User: Which surface of the target does this nanobody cover? The target is a cystatin domain-containing protein from Fagaceae.

Target sequence: MKAQKYCYYLFLLTLLILPIYATDFGGKPGVRGKHGWKPIKNIKDPYVKGIADFALFESNKRLHFNLLFEGVLRGQTRSSNGTYFRLVVAAKNGAHIRNYRTVVFEQPWADLRKLVYLIAFKKH

Starting nanobody: EVQLVESGGGLVQPGRSLTLSCAASGFTLSGLTNGWYRQAPGKQRELVAAIWEDFTFYADSVKGRFTISRDNAKNSIYLQMNSLRPEDTALYYCAAFDYLIDKYYWGQGTQVTVSS

This is the structural model for those sequences.
């Protein structure tokens, strides 16, 4: 059921997940507004790996890709009726390791975890 | 009840500029993933640009020429299209995705025609 729903919404996430080229992310990763993105101190925390694994699993399922986790390079969290995780994840795509920028939202009390986006970085 | 309404399309000469607007009613854009899509005759719909908070994305074919922006006070998004080419001719759609409830919102589209 969830796989079919993600296929229905695939066009936004699909195009954000494919080798989508972005030469300038308008919002810079360190920018802090009133909502406050906080750096993740322990990037090796198993919980953070779990978030990255979820993002890759959802992306692989929707696009029939086989992205293989290699590591979380950095990330931030932000609280807003739940937690947003903004991560840079290294993953193997075929023979090459690429970096992906992703945002995942969760509300543990509601057993809810959702992929907001995942996109590949590409050198200009 | 809920809708997205695009405006600003038209017929323009190559090299000129257009600004597309999209106003949302019945729901709020600022918490959602927003984007512009286009569909040319005989082609599949493609993502042109997207925005979520301070993050933006552009298709390779429009990078450096198009800019997406959002005005939360007007509950609207915009697409500034510069240096237009005949290949940009398409029906342009505004879209929003509410990832919390897995719901898409679509506009009816506005035509952009780039021709001599």
């Amino acid at each position: 059921m969830k796989a079919q729903k993600y296929c229905y919404y695939l066009f936004l996430l699909t195009l954000l997940i494919l080798p989508i080229y972005a030469t300038d992310f308008g919002g810079k990763p360190g920018v802090r507004g009133k909502h406050g993105w906080k750096p993740i101190k322990n990037i090796k925390d198993p919980y953070v790996k779990g978030i990255a694994d979820f993002a890759l699993f959802e992306s692989n399922k929707r696009l029939h890709f086989n992205l293989l986790f290699e590591g979380v390079l950095r990330g931030q969290t932000r609280s807003s009726n739940g937690t947003y995780f903004r991560l840079v994840v290294a993953a193997k795509n075929g023979a090459h390791i690429r970096n992906y920028r992703t945002v995942v939202f969760e509300q543990p009390w509601a057993d809810l975890r959702k992929l907001v986006y995942l996109i590949a970085f590409k050198k200009h | 009840e809920v809708q997205l309404v695009e405006s600003g399309g038209g017929l323009v000469q190559p090299g000129r500029s257009l600004t597309l607007s999209c106003a949302a009613s019945g729901f709020t854009l600022s918490g959602l993933t927003n984007g512009w899509y286009r569909q040319a005759p005989g082609k599949q719909r493609e993502l042109v640009a997207a925005i979520w908070e301070d993050f933006t994305f552009y298709a390779d074919s429009v990078k450096g020429r198009f800019t997406i922006s959002r005005d939360n006070a007007k509950n609207s998004i915009y697409l500034q299209m510069n240096s237009l080419r005949p290949e940009d001719t398409a029906l342009y759609y505004c879209a929003a995705f509410d990832y919390l409830i897995d719901k898409y919102y679509w506009g009816q589209g506005t035509q952009v025609t780039v021709s001599s």

Expert: It covers a sheet face containing the target's Tyr84, Phe105, Val116 and Tyr117, plus a hydrophobic stretch near the N-terminus. The binder's Trp52 and Tyr99 rest on the sheet, while its Glu53 and Asp102 pair with target Arg78 and Lys114. Numbering is sequential along each chain. All structures and binding effects here are computed predictions, not experimental findings.

User: What happens with Trp52→Tyr, Asp54→His and Asp102→Phe in the binder?

Expert: The calculation disfavors this mutant relative to the start, and no reliable pose emerges. Shrinking Trp52, which lies against target Trp37, Tyr84 and Val116, may hurt, as may removing the charge that pairs with target Lys114.

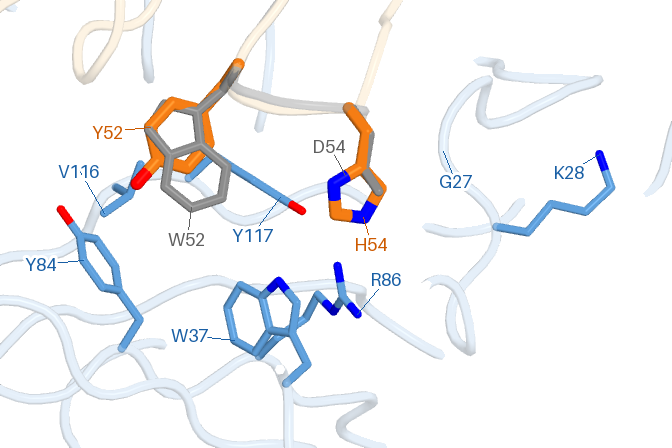
Trp52→Tyr and Asp54→His overlaid on the earlier pose near target Lys28, Trp37 and Tyr84, with old side chains gray, new ones orange and target residues blue. Throughout, dashed lines are the polar contacts of just the one model drawn; the text counts only contacts that most of the models share.

User: And Phe55→His, Phe97→Ser and Tyr104→Thr?

Expert: This set is also disfavored, with its placement uncertain. In the start, Phe55 meets target Phe25, Tyr117 and Ile119, and Tyr104 meets target Tyr9, Phe11 and Leu12. Smaller, more polar replacements probably cover these patches poorly.

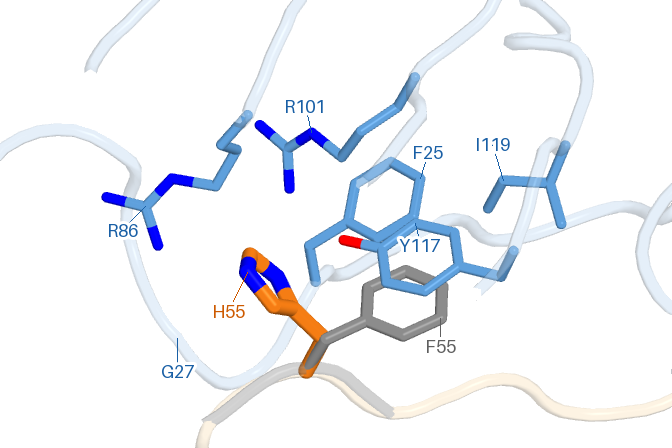
Phe55→His overlaid on the earlier pose near target Phe25, Tyr117 and Ile119.

User: What about Ile101→Leu, Asp102→Val and Lys103→Gln?

Expert: They are disfavored, so the start stays. Of these CDR3 residues, only Asp102 has a substantial contact, its salt bridge to target Lys114. Valine cannot replace that, though without a dependable pose the explanation is tentative.

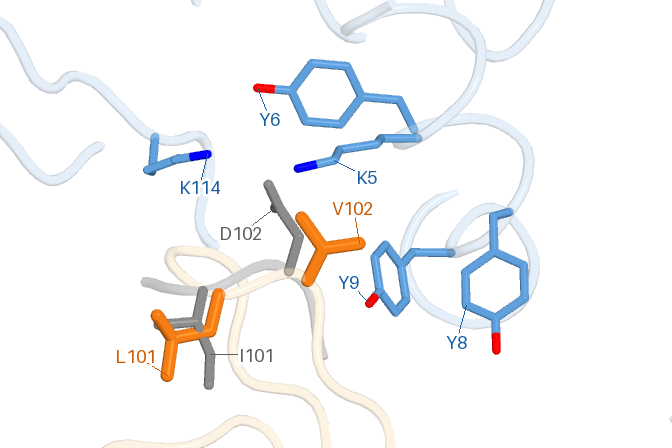
Ile101→Leu and Asp102→Val overlaid on the earlier pose near target Tyr9 and Lys114.

User: What does Thr33→Val do?

Expert: It is strongly favored and gives the best design so far. This CDR1 position only grazes target Val116 before and after, and the pose shifts. A methyl in place of a hydroxyl may suit that nonpolar neighbor, but the contacts do not explain so large a gain.

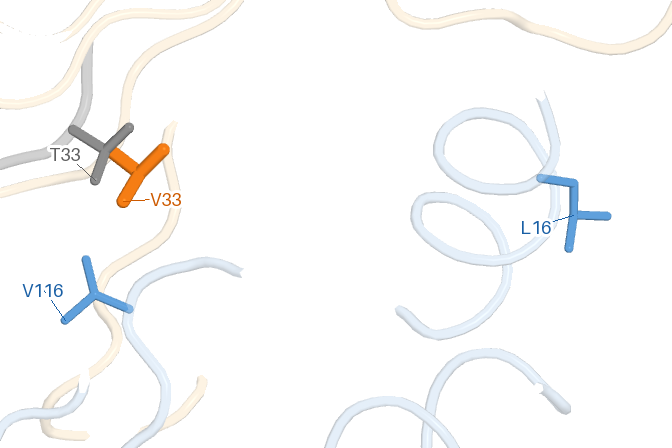
Thr33→Val beside target Leu16 and Val116.

User: Keeping Val33, how do Glu53→Asn and Leu100→Ile fare?

Expert: The calculation strongly disfavors them and cannot place the binder reliably. Neutral asparagine cannot keep the salt bridge to target Arg78, and isoleucine's branching may fit target Phe105 less well than leucine's. Either could be responsible.

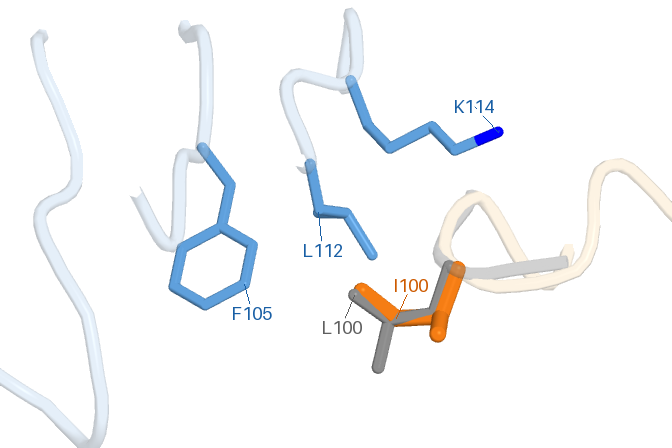
Leu100→Ile overlaid on the earlier pose near target Phe105.

User: And Phe55→Asp with Phe57→Tyr?

Expert: This pair is favored, and both changes carry forward. Phe55 lies against target Tyr117 and Ile119, whereas Asp55 hydrogen-bonds to that tyrosine and forms a salt bridge with target Arg86. Tyr57 settles against target Ile17 and Ile119, where Phe57 had only a glancing contact. Charge pairing plausibly helps, although the pose also shifts.

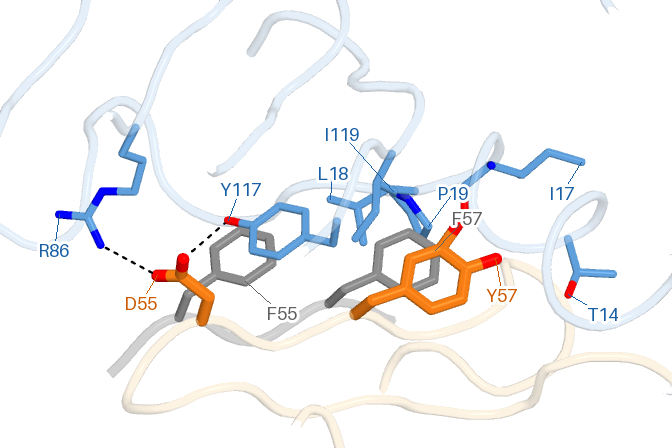
Phe55→Asp and Phe57→Tyr among target Ile17, Arg86, Tyr117 and Ile119.

User: What comes of Phe97→Asn and Tyr99→Val?

Expert: They are strongly disfavored. Val99 still touches target Val116 but loses tyrosine's hydrogen bond to target Tyr84 and its contact with target Phe105. Asn97 loses the light contacts of Phe97. The smaller side chains probably leave the sheet poorly covered.

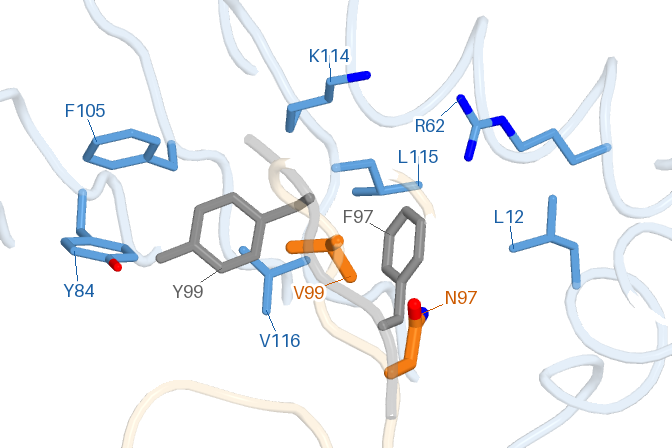
Phe97→Asn and Tyr99→Val near target Tyr84, Phe105 and Val116.

User: How about Val33→Trp with Trp52→Met?

Expert: The mutant is heavily disfavored and has no trustworthy pose. In the best design so far, Val33 rests on target Val116, where tryptophan may be too bulky. Methionine also lacks the broad ring that spans target Trp37, Tyr84, Val103 and Val116.

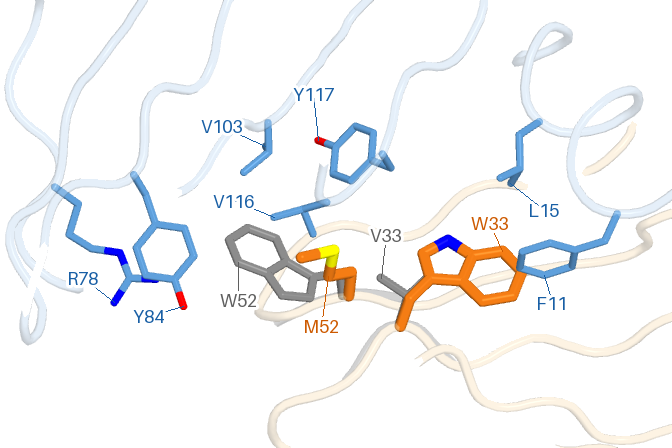
Val33→Trp and Trp52→Met overlaid on the earlier pose near target Tyr84 and Val116.

User: And Trp52→Phe, Tyr99→Phe and Tyr104→Asp?

Expert: The calculation disfavors them. Phe52 keeps target Tyr84 and Val116 but no longer reaches target Trp37 or Val103. Phe99 cannot hydrogen-bond to target Tyr84, and Asp104 finds no steady partner. Reduced coverage at position 52 is one plausible cause.

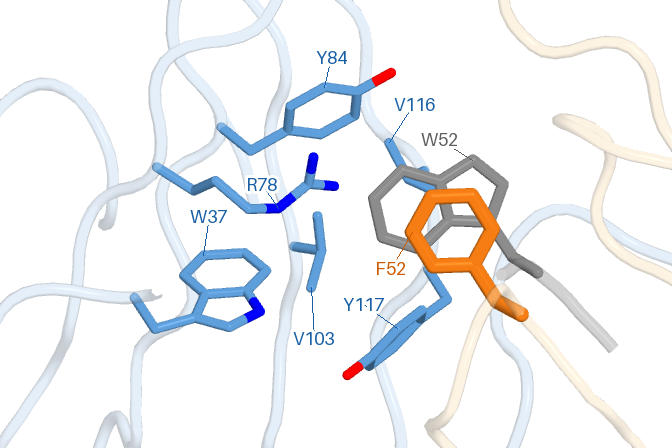
Trp52→Phe among target Trp37, Tyr84, Val103 and Val116.

User: What do Val33→Ser and Tyr57→Met do?

Expert: Together they are strongly disfavored. Ser33 loses target Val116, while Met57 keeps target Ile119 and trades target Ile17 for Tyr117. Binder Asp60 also loses a salt bridge to target Lys122. Like the threonine comparison, this suggests that position 33 prefers a nonpolar group.

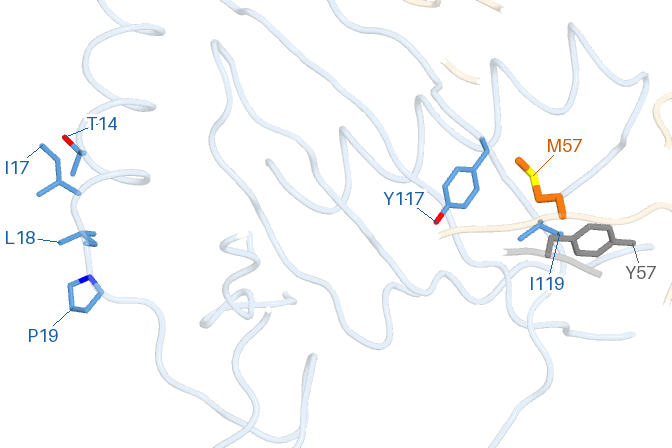
Tyr57→Met near target Ile17, Tyr117 and Ile119.

User: What about Val33→Trp with Glu53→Gly?

Expert: The calculation strongly disfavors this pair. The binder adopts a different pose, with Trp33 on target Tyr117 instead of Val116, and glycine gives up the salt bridge to target Arg78. Both added bulk and lost charge could contribute.

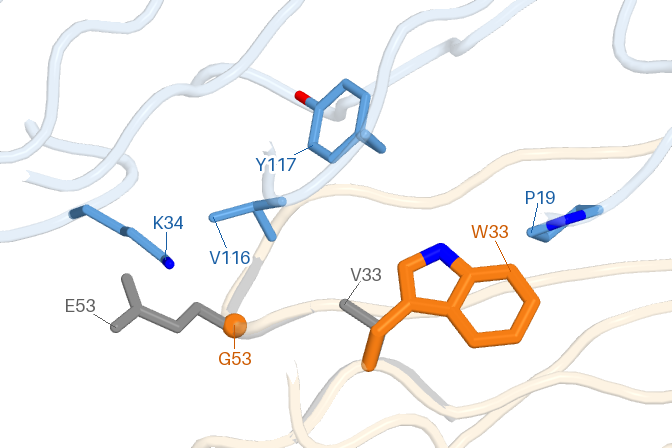
Val33→Trp and Glu53→Gly near target Val116 and Tyr117, with the old binder overlaid on the new pose.

User: And Asp55→Glu, Tyr57→Phe and Tyr99→Phe?

Expert: The result is about even, so these changes are not kept. Glu55 preserves the links to target Arg86 and Tyr117 and adds a salt bridge to target Arg101. Phe57 lies on target Tyr117 and Ile119, and Phe99 keeps its packing without the hydrogen bond. Conserving charge and rings seems sufficient, though gains could mask losses.

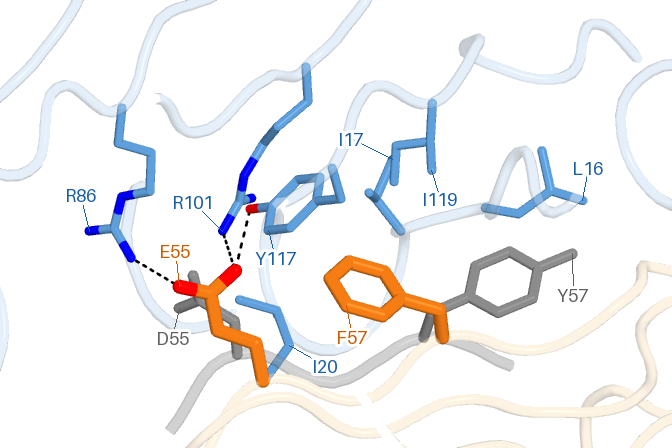
Asp55→Glu and Tyr57→Phe near target Arg86, Arg101, Tyr117 and Ile119.

User: How do Trp52→Phe, Tyr99→His and Tyr104→Asp fare?

Expert: They are disfavored by a wide margin. His99 retains the hydrogen bond to target Tyr84, and Asp104 touches target Leu12, an unlikely partner for a charge. Phe52 again misses target Trp37 and Val103, which suggests, without isolating it, that the larger ring matters.

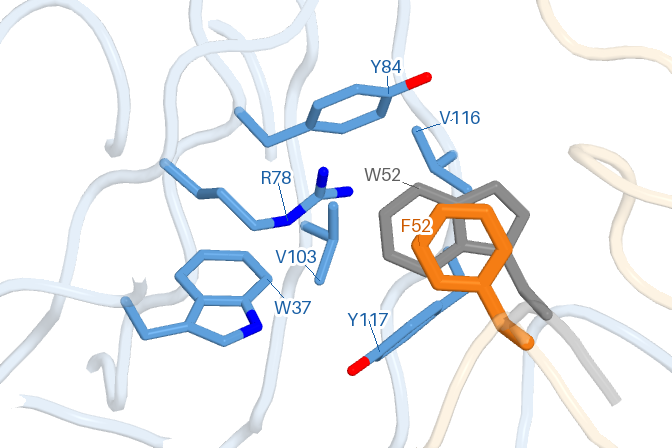
Trp52→Phe beside target Trp37, Val103 and Tyr117.

User: What happens with Asp55→Phe and Tyr99→Phe?

Expert: This mutant is strongly disfavored. Phe55 still touches target Tyr117 but loses the hydrogen bond to it and the salt bridge to target Arg86. Phe99 loses its bond to target Tyr84, yet that change is tolerated in the Glu55 mutant, so the missing acid is the likelier cause.

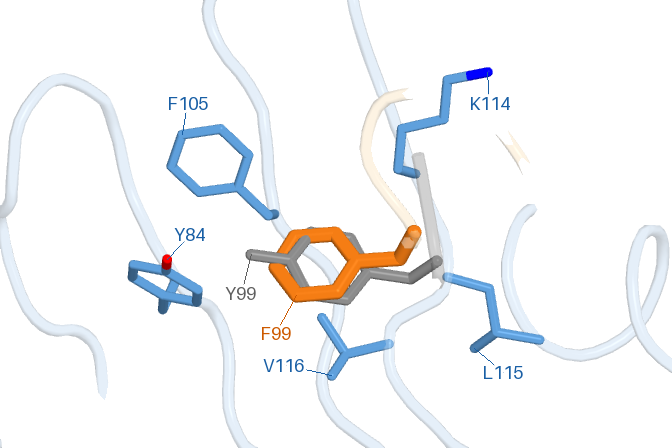
Tyr99→Phe near target Tyr84, Phe105 and Val116.

User: And Leu32→Lys, Tyr57→Phe and Tyr58→Trp?

Expert: The calculation favors this mutant, making it the best design so far. In a shifted pose, Phe57 nestles among target Phe25, Arg101, Tyr117 and Ile119. Where Tyr58 only brushed target Leu18, Trp58 lies over target Gly26 and Gly27, with a backbone hydrogen bond to the former. Glycines may let a flat ring approach closely. Position 32 has no steady contact either way, and no single change can take the credit.

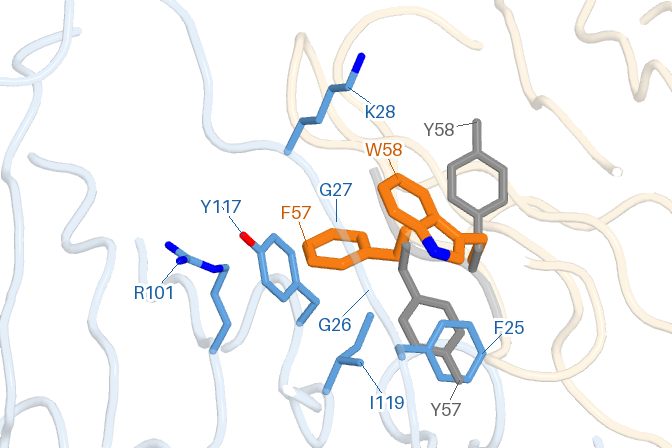
Tyr57→Phe and Tyr58→Trp near target Phe25, Gly26 and Gly27, with the old binder overlaid on the new pose.

User: From there, what about Asp54→Tyr and Asp55→Phe?

Expert: They are disfavored. Position 54 only skims the target in both forms. Phe55 touches target Trp37 and Arg86 but sacrifices the salt bridge and the hydrogen bonds to target Tyr117 and the Gly30 backbone. Packing seems a poor substitute for those polar links.

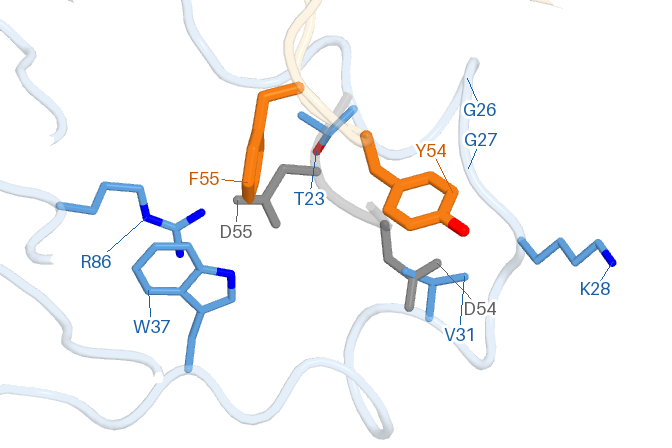
Asp54→Tyr and Asp55→Phe near target Gly26, Trp37 and Arg86.

User: How about Asp55→Trp, Tyr99→Pro and Leu100→Trp?

Expert: The calculation heavily disfavors them and finds no convincing pose. The acid facing target Arg86 is gone, and both residues on target Phe105 are replaced. Proline may also distort CDR3.

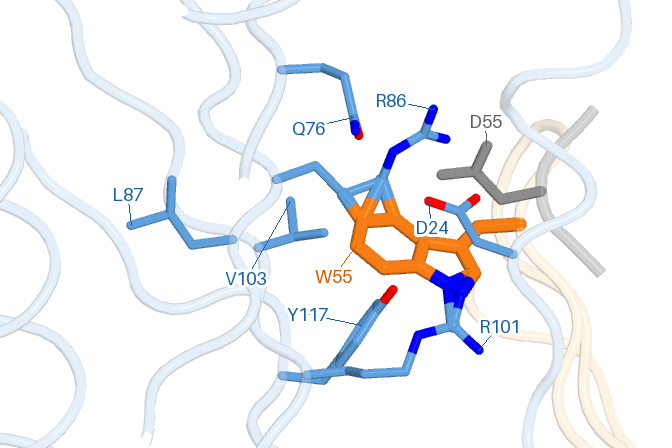
Asp55→Trp near target Arg86, Arg101 and Tyr117.

User: And Val33→Trp with Phe97→Trp?

Expert: This pair is disfavored. Trp33 leaves target Val116 for Phe11, Leu15 and Tyr117, while Trp97 reaches target Phe11 and Leu12. Binder Phe57, Tyr104 and Trp106 lose their contacts with target Phe25, Leu16 and Leu15, respectively, so the bulk may displace better packing.

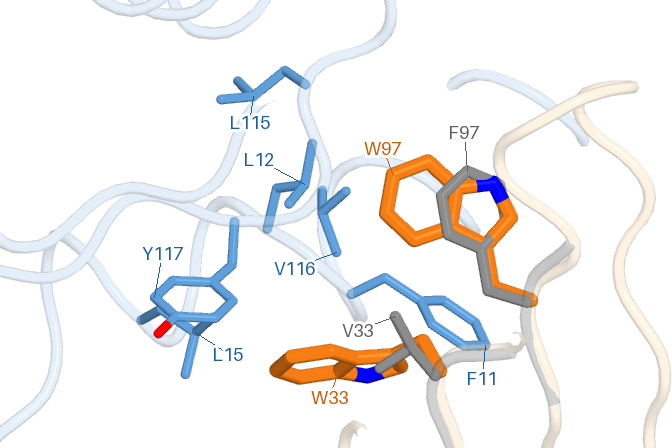
Val33→Trp and Phe97→Trp near target Phe11, Leu12 and Leu15, with the old binder overlaid on the new pose.

User: Which design comes out best overall?

Expert: The one carrying Leu32→Lys, Thr33→Val, Phe55→Asp and Tyr58→Trp, with position 57 back at phenylalanine. It is strongly favored over the start, and its interface is confidently predicted.

Its sequence: EVQLVESGGGLVQPGRSLTLSCAASGFTLSGKVNGWYRQAPGKQRELVAAIWEDDTFWADSVKGRFTISRDNAKNSIYLQMNSLRPEDTALYYCAAFDYLIDKYYWGQGTQVTVSS

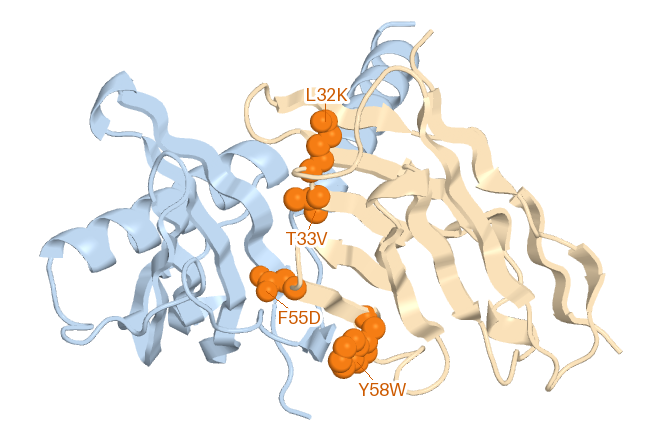
The final complex, with the target pale blue, the binder pale orange and side chains that differ from the start as orange spheres.

User: What does this target want from a binder?

Expert: The predictions favor aromatic coverage of the sheet, supported by acids. On the binder, that means Trp52 across target Trp37, Tyr84 and Val103, a ring at 99 against target Phe105, and compact, nonpolar Val33 beside target Val116. An acid at 55 pairs with target Arg86, Glu53 with target Arg78, and Asp102 with target Arg62 and Lys114. Binder Phe57 and Trp58 extend the interface along target Phe25 to Gly27.

The predictions argue against removing those acids, shrinking Trp52, dropping the aromatic ring at 99, or making position 33 polar or bulky. Only Thr33→Val is assessed alone, so the other preferences are inferred from combined changes.